# A minibinder against a Butyrivibrio phosphoribosyltransferase

The binder covers a largely helical stretch of the target, where exposed aliphatic and aromatic side chains lie among lysines and an arginine. The target is a phosphoribosyltransferase, or possibly one domain of it, from an uncultured Butyrivibrio species.

Target sequence: MITDKSDIKVSFKTTYEIEQDCKLWAKEIASAFKPSLIVFVAKSGFLFARPMSEYFNCPIVDVIASREDNKAKDLVKKIIPWMPKFLLAYMLKKRVSKPSYHEKSNRIVRGTSRFDRIDLEKYDNILLVDDSVDTGWSLLRVQEYLEDKGIKGKYKTASYCVLSESENRVKVDFCRFKDQIVITATSRYSNEHKKFLNDYIGWKNESDAIIEDECKNLC

Starting binder, 69 residues: SRRELRRRARRLIRELRDAIPFLERKGDDPRVIKVARMLREFLKRHPTDRALLNYSEEFMDYVDFVYAQ

In silico complex, binder last:
Amino acid sequence: MITDKSDIKVSFKTTYEIEQDCKLWAKEIASAFKPSLIVFVAKSGFLFARPMSEYFNCPIVDVIASREDNKAKDLVKKIIPWMPKFLLAYMLKKRVSKPSYHEKSNRIVRGTSRFDRIDLEKYDNILLVDDSVDTGWSLLRVQEYLEDKGIKGKYKTASYCVLSESENRVKVDFCRFKDQIVITATSRYSNEHKKFLNDYIGWKNESDAIIEDECKNLC
Amino acid sequence: SRRELRRRARRLIRELRDAIPFLERKGDDPRVIKVARMLREFLKRHPTDRALLNYSEEFMDYVDFVYAQ
């Protein structure tokens, strides 16, 4: 049964606020789980995984989850930049409360070149990080993908935002905010979005060299 | 069905047409009015796009909520 979630709060946070909060959140997680590797769902998971990894002092790598239909309908994305925050918040609240939003949706999950190059057996505790878990279908598919790669029983999940409806399909081990939507630099509406994308690309180029070198030295 | 999607689109296109001068008379944020125009224009061109249909319905729900006092 899908319940109406029309009371879900929508808020906006800057990159600085997210970075500070994720360091505090990582400290709380550390009392229960100390990861030696963070796997995040690209691209948006980077905003959260990076500050967490600075606390844990561990590497981060990414996987990609995309819809099976593969056709990018950018029409709605062209409208979003024109929406004032109050309209966006209202419309998002209504969208996530519809039963059709929670219907099963297939995802195709794949590793990035960095993920494919690492030896997962060398890492004991793995933290899977996503920015939000709304329906849970994306996270479910990512978990299945990672378990097929042999890390079953070695990982826990963290998501900055979790909608209660997703609990029908997945368990998120660490959640910062329940039944809230936080709009951040990962959204095209944010004036920090371009910087976020550039930071992700910059990290991607640098981390590939570091992880590959570490793998060569340890093997 | 596609027939049902087109029926939804025709209804929403009419509602958005009427909503625009209404929002102008009420002095709503110019950005809200711009969104209404974009939704109507895109929906006319893509009447079976589910995302556009959903956004248009959410938008009209906003109009009804704020002004249905």

The binder's helix 2 lies along target Leu75 to Pro84, while helix 3 mainly meets target Phe86 to Lys98. All structures and binding effects here are computational estimates that no experiment has tested. Each mutant is made from, and compared with, the best design so far, called the incumbent. Changes always refer to binder residues.

## Y55H/E58S

What happens when two helix 3 residues shrink to histidine and serine?

Result: Computed binding goes down sharply. In the incumbent, Tyr55 lies against target Val76, Met83, Met91 and Arg95 and hydrogen-bonds to that arginine, while Glu58 forms salt bridges with target Arg95 and Lys98. The mutant has no reliable pose. Lost bulk and lost charge are both plausible causes.

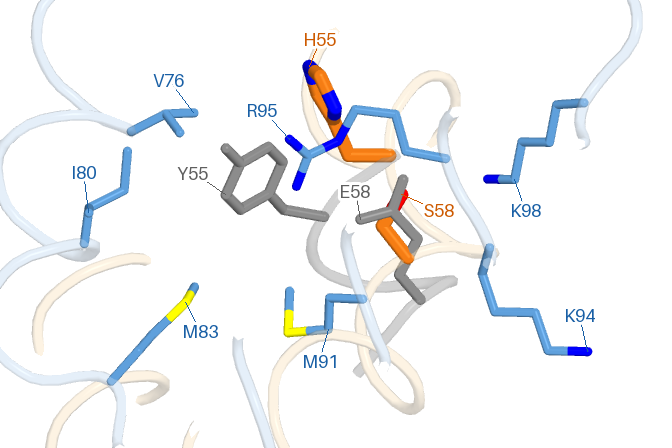
Y55H/E58S overlaid on the incumbent's pose near target Met91, Arg95 and Lys98, with old side chains gray, new ones orange and target residues blue. These views use one predicted model apiece and draw its polar contacts as dashes; some don't hold up in repeat predictions, and the text doesn't count them.

## L39I/Y55F

How does the binder fare with a leucine isomer in helix 2 and one hydroxyl fewer in helix 3?

Result: The pair is predicted to destabilize the complex greatly, and no dependable pose emerges. Phenylalanine cannot make Tyr55's hydrogen bond, and isoleucine's branching could alter how position 39 meets target Ile79. Either might be responsible.

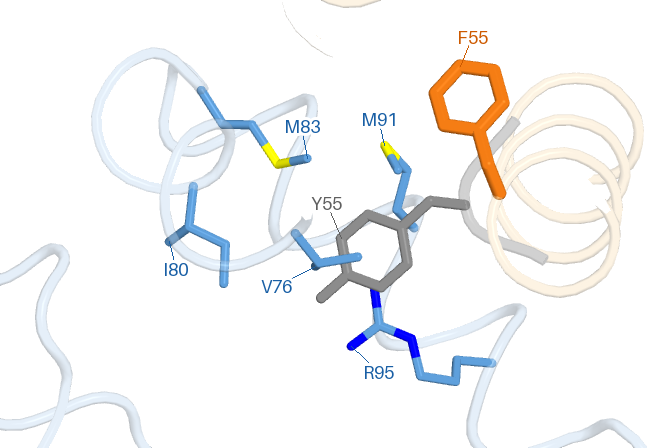
Y55F overlaid on the incumbent's pose, with target Val76, Met83, Met91 and Arg95.

## E57A

What does trimming a helix 3 glutamate to alanine do?

Result: Computed binding falls steeply, leaving the binder's placement uncertain. Glu57 only grazes target Lys98, so its contacts do not explain the size of the effect. Longer-range attraction to this positively charged patch may contribute.

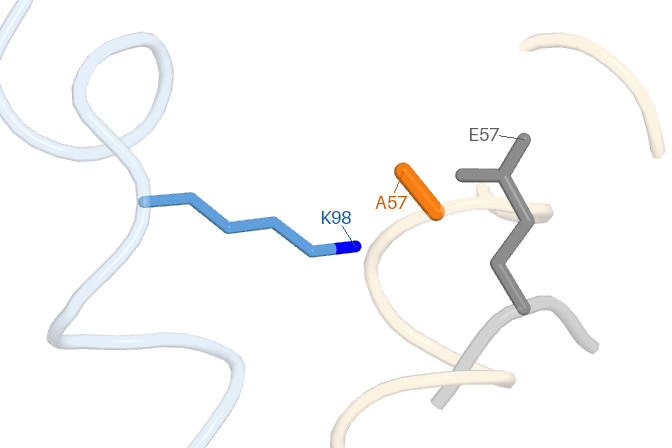
E57A overlaid on the incumbent's pose beside target Lys98.

## D29E/Y62W

Is a longer acid in the loop, with a larger ring in helix 3, an improvement?

Result: A large drop in computed binding follows. Asp29 rests on target Phe86, and Tyr62 fits against target Phe86, Leu87 and Tyr90. Enlarging both might crowd this aromatic patch, but the mutant yields no trustworthy pose in which to check.

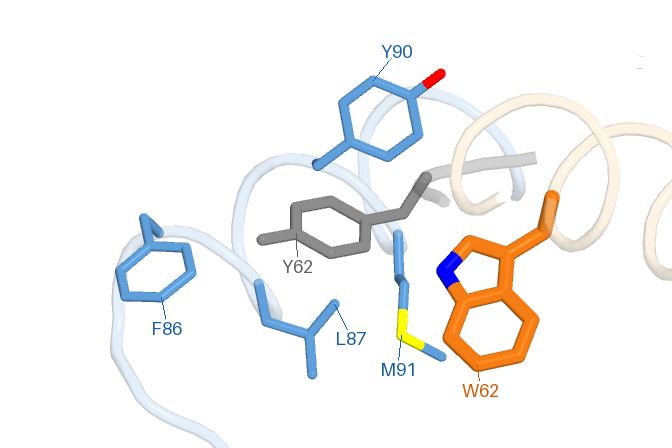
Y62W overlaid on the incumbent's pose, with target Phe86, Leu87, Tyr90 and Met91.

## D29V/E57L

What if acids in the loop and helix 3 both become hydrophobic?

Result: The changes are predicted to destabilize the complex severely, with no settled pose. Asp29 borders target Phe86, and Glu57 is near target Lys98. Losing negative charge opposite a basic surface would fit E57A too, although this pair does not isolate either position.

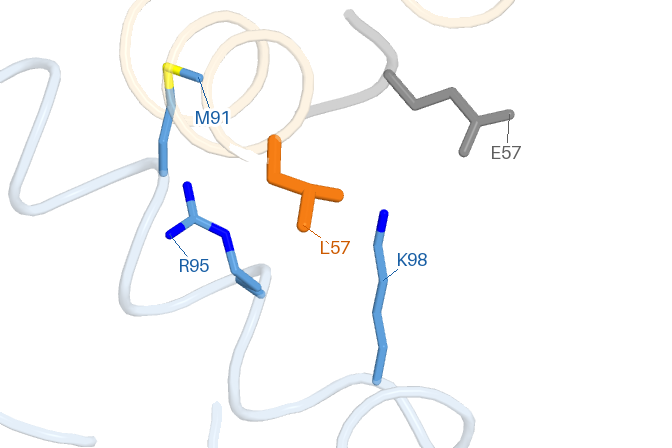
E57L overlaid on the incumbent's pose, with target Met91, Arg95 and Lys98.

## V35I

What comes of adding one carbon to a valine in helix 2?

Result: Computed binding goes up, and V35I joins the incumbent. Ile35 keeps valine's contacts with target Ile79, Trp82 and Met83 but gives up Leu87. Binder Met38 now reaches target Lys78 and Tyr55 reaches Ile79, while packing loosens at target Leu75, Met91 and Arg95. The larger side chain probably fills this hydrophobic patch better.

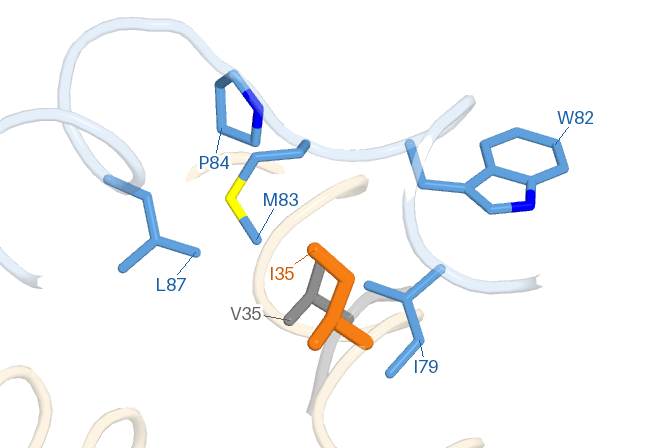
V35I among target Ile79, Trp82, Met83, Pro84 and Leu87.

## R31I

How does isoleucine compare with arginine near the start of helix 2?

Result: Computed binding goes down by a wide margin. Arg31 lies across target Trp82 and Pro84, whereas the mutant cannot be placed with confidence. A short, branched side chain may be a poor substitute for a long one with a charged, water-friendly tip.

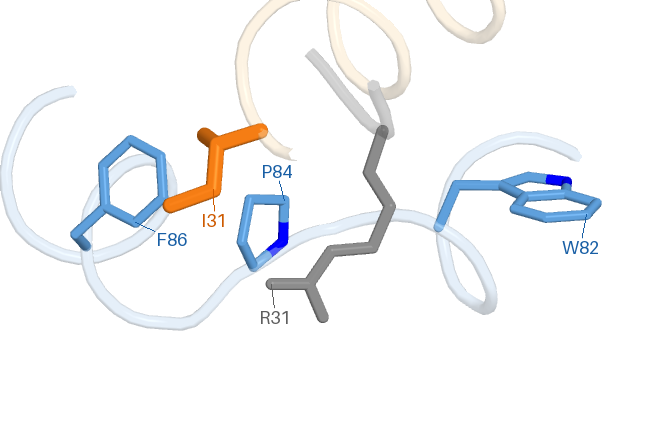
R31I overlaid on the incumbent's pose, with target Trp82, Pro84 and Phe86.

## K34Q/M38L

What is the effect of glutamine and leucine on successive turns of helix 2?

Result: Together they are predicted to destabilize the complex substantially. Lys34 and Met38 both lean on target Trp82, and Met38 also meets Lys78 and Ile79. Shorter replacements might cover the tryptophan less well, though the lack of a reliable pose leaves this open.

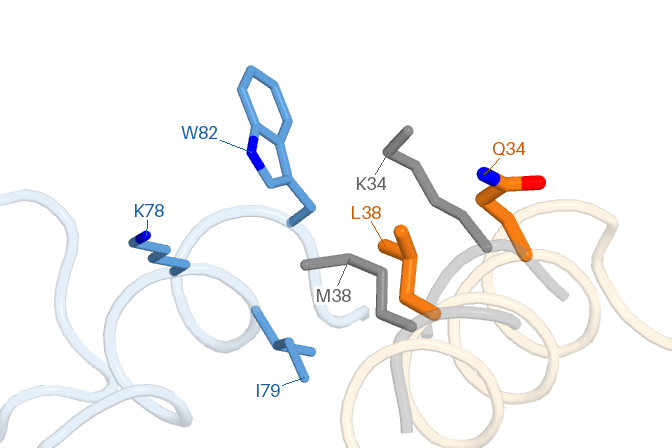
K34Q/M38L with target Lys78, Ile79 and Trp82.

## R31M

Can unbranched methionine stand in for the arginine in helix 2?

Result: Computed binding declines. Met31 still touches target Pro84 but loses Trp82, and binder Met38 slips off target Lys78. Methionine costs less than isoleucine did, which suggests that flexibility helps but supplies only part of what arginine offers.

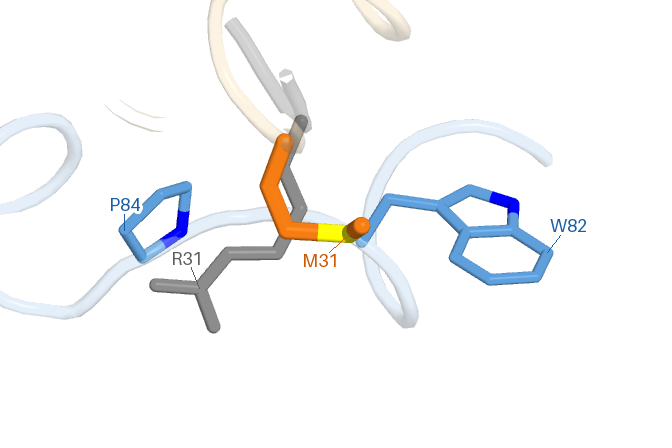
R31M beside target Trp82 and Pro84.

## F42L

What follows when a phenylalanine later in helix 2 becomes leucine?

Result: The change is predicted to stabilize the complex, so F42L is carried forward with V35I. Phe42 presses against target Leu75, Lys78 and Ile79, which Leu42 merely brushes. However, binder Asp49 gains contact with target Leu75, and Phe59 with Met91. Removing the ring may let the rest of the binder settle better.

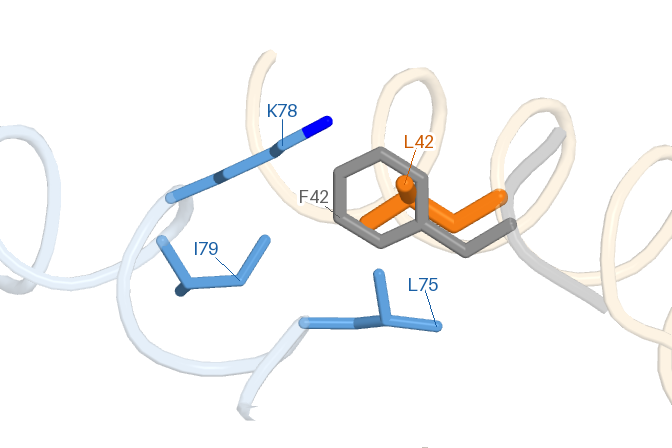
F42L with target Leu75, Lys78 and Ile79.

## E58Y/F65I

What if helix 3 gains a ring at one position and loses one at another?

Result: Computed binding drops heavily. Tyr58 spreads over target Met91, Lys94, Arg95 and Lys98 but cannot keep glutamate's salt bridge to Arg95. Ile65 touches target Tyr90, as phenylalanine did. Binder Tyr55 also shifts from target Ile79 and Met83 toward Arg95. The pair alone cannot show which change is costly.

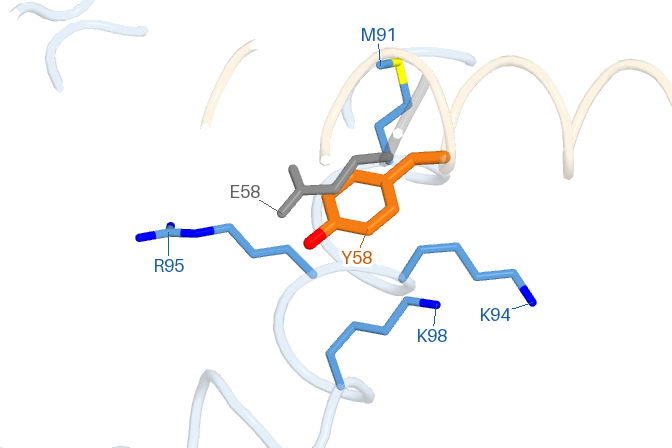
E58Y with target Met91, Lys94, Arg95 and Lys98.

## Y55L/F65Y

How does helix 3 respond to losing one tyrosine and gaining another?

Result: The mutant is predicted to destabilize the complex strongly. Tyr55, which in this incumbent hydrogen-bonds to target Tyr189, gives way to a leucine that retains Val76 and Met91 but loses Ile79, Met83 and that bond. Tyr65 stays on target Tyr90. The visible losses center on position 55, though both changes may contribute.

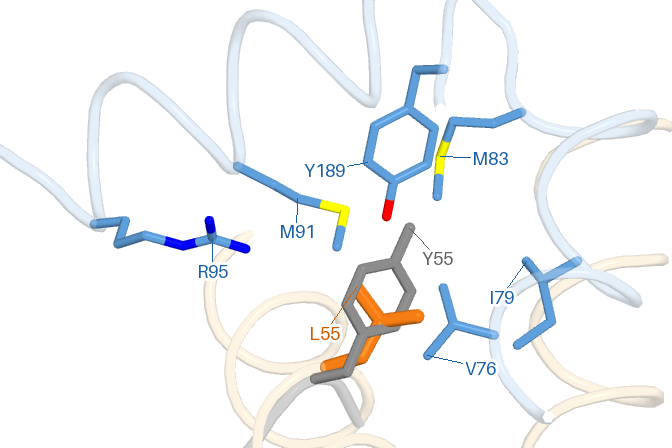
Y55L with target Val76, Ile79, Met83, Met91, Arg95 and Tyr189.

## L42Y

What does tyrosine do in place of the leucine at position 42?

Result: Computed binding goes down. Tyr42 rests on target Lys78, more firmly than leucine does, but the contacts of binder Asp49 with target Leu75 and Phe59 with Met91 disappear. These are the ones gained with F42L, supporting the inference that a ring here hinders seating elsewhere.

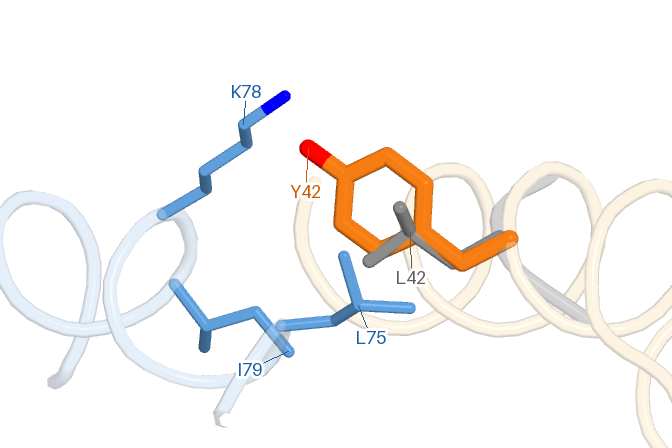
L42Y with target Leu75, Lys78 and Ile79.

## E58Y

What does tyrosine at position 58 do on its own?

Result: This single change is predicted to destabilize the complex greatly. Tyr58 again covers target Met91, Lys94, Arg95 and Lys98 at the expense of the salt bridge, and binder Tyr55 again leaves target Ile79 and Met83. A large loss therefore does not require F65I. Broader contact apparently cannot replace a complementary charge here.

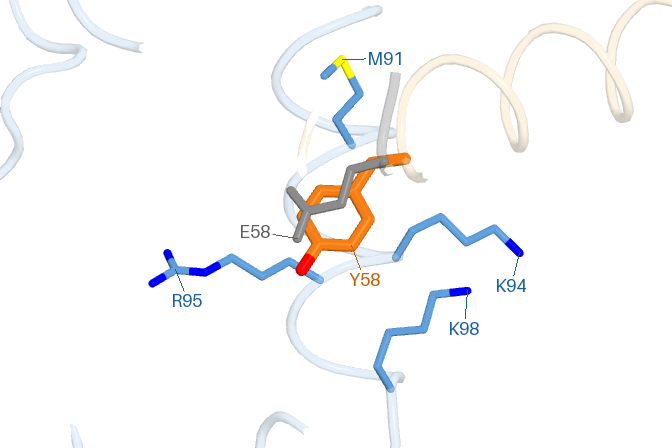
E58Y with target Met91, Lys94, Arg95 and Lys98.

## M38F/D61S

How does a ring in helix 2 combine with a serine in helix 3?

Result: Computed binding rises, and both changes enter the incumbent. Phe38 keeps methionine's partners, target Lys78, Ile79 and Trp82, and may offer them a flatter, firmer surface. Ser61 touches target Lys94, giving up Asp61's salt bridge to Lys98, which binder Glu57 takes over. Binder Leu42 and Leu52 close in on target Leu75, while Tyr55 loses Met83. The credit cannot be divided between the changes.

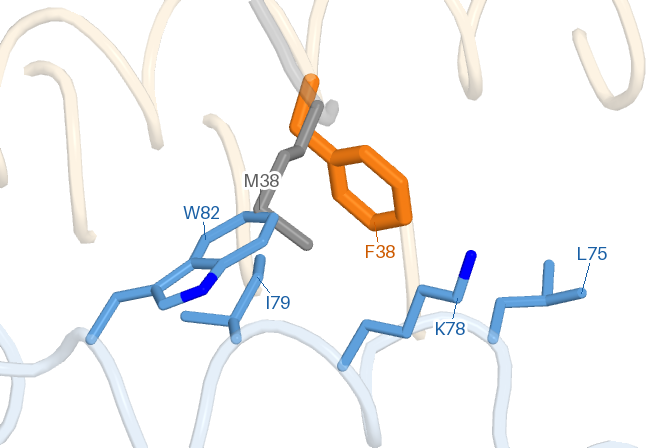
M38F with target Leu75, Lys78, Ile79 and Trp82.

## F65Y

What difference does a hydroxyl make near the end of helix 3?

Result: It is predicted to destabilize the complex. Both rings lie against target Tyr90, so the contacts give no explanation. The hydroxyl might be partly shielded from water without finding a partner.

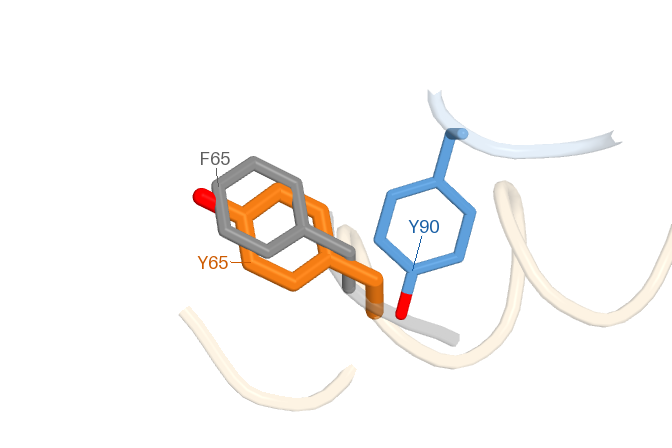
F65Y beside target Tyr90.

## R31E

What happens when the charge at position 31 is reversed?

Result: Computed binding decreases. Glu31 keeps arginine's contacts with target Trp82 and Pro84, and binder Leu42 gains target Val76, but the distant bridge from binder Glu57 to target Lys98 is lost. Arginine's reach and its positive charge near the tryptophan ring could explain why it outperforms isoleucine, methionine and glutamate alike.

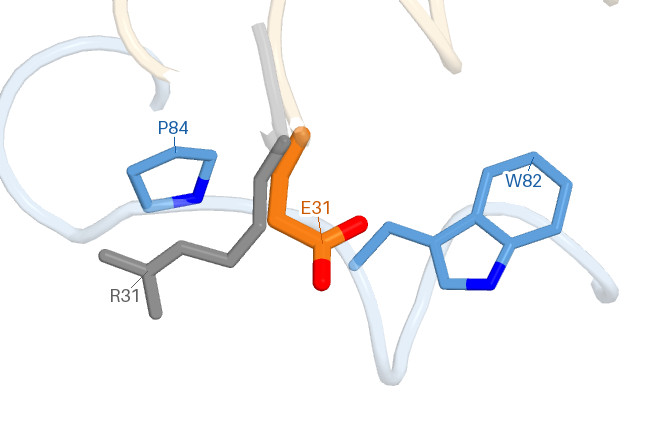
R31E beside target Trp82 and Pro84.

## D28L/K34H

How do leucine in the loop and histidine in helix 2 work together?

Result: The pair is predicted to destabilize the complex. Asp28 skims target Phe86, while Leu28 finds no lasting partner. His34 stays on target Trp82, as lysine did, but binder Ile35 and Phe38 lose that tryptophan, and Glu57's salt bridge breaks. Histidine may disturb the packing around Trp82, though its effect is not isolated.

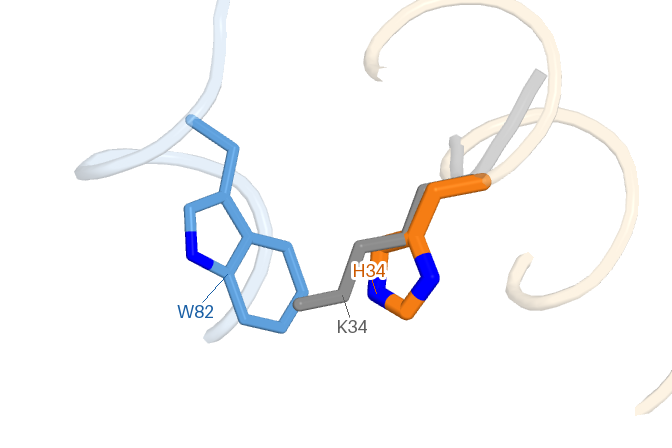
K34H beside target Trp82.

## What this target wants from a binder

The best design overall carries V35I/M38F/F42L/D61S. It has a confidently modeled interface, and its computed binding is far above that of the starting design.

Final sequence: SRRELRRRARRLIRELRDAIPFLERKGDDPRVIKIARFLRELLKRHPTDRALLNYSEEFMSYVDFVYAQ

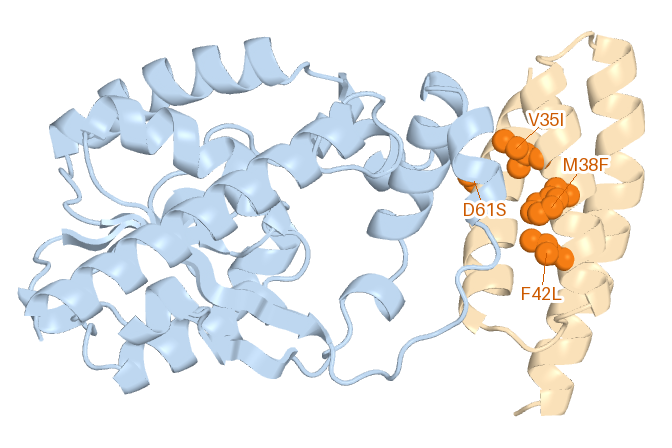
The final complex, with the target pale blue, the binder pale orange and side chains that differ from the start as orange spheres.

On helix 2, the predictions favor hydrophobic side chains over target Ile79 and Trp82: isoleucine at 35, leucine at 39 and phenylalanine at 38, the last tested only together with serine at 61. Arg31 and Lys34 add long, positively charged side chains beside the tryptophan. Position 42, near target Leu75, does better with leucine than with either ring tried.

On helix 3, the favored designs keep aromatic residues. Tyr55 meets target Val76, Ile79 and Met91 and hydrogen-bonds to Tyr189, while Phe59, Tyr62 and Phe65 together cover target Phe86, Leu87, Tyr90 and Met91. Every mutant altering Tyr55 or Tyr62 loses heavily in computed binding, although each carries a second change. Glutamates at 57 and 58 complement target Lys98 and Arg95.

The predictions argue against removing those glutamates, replacing Arg31, putting a ring at 42 or adding a hydroxyl at 65. They favor fit and charge pairing across the whole interface over extra contact at any one position.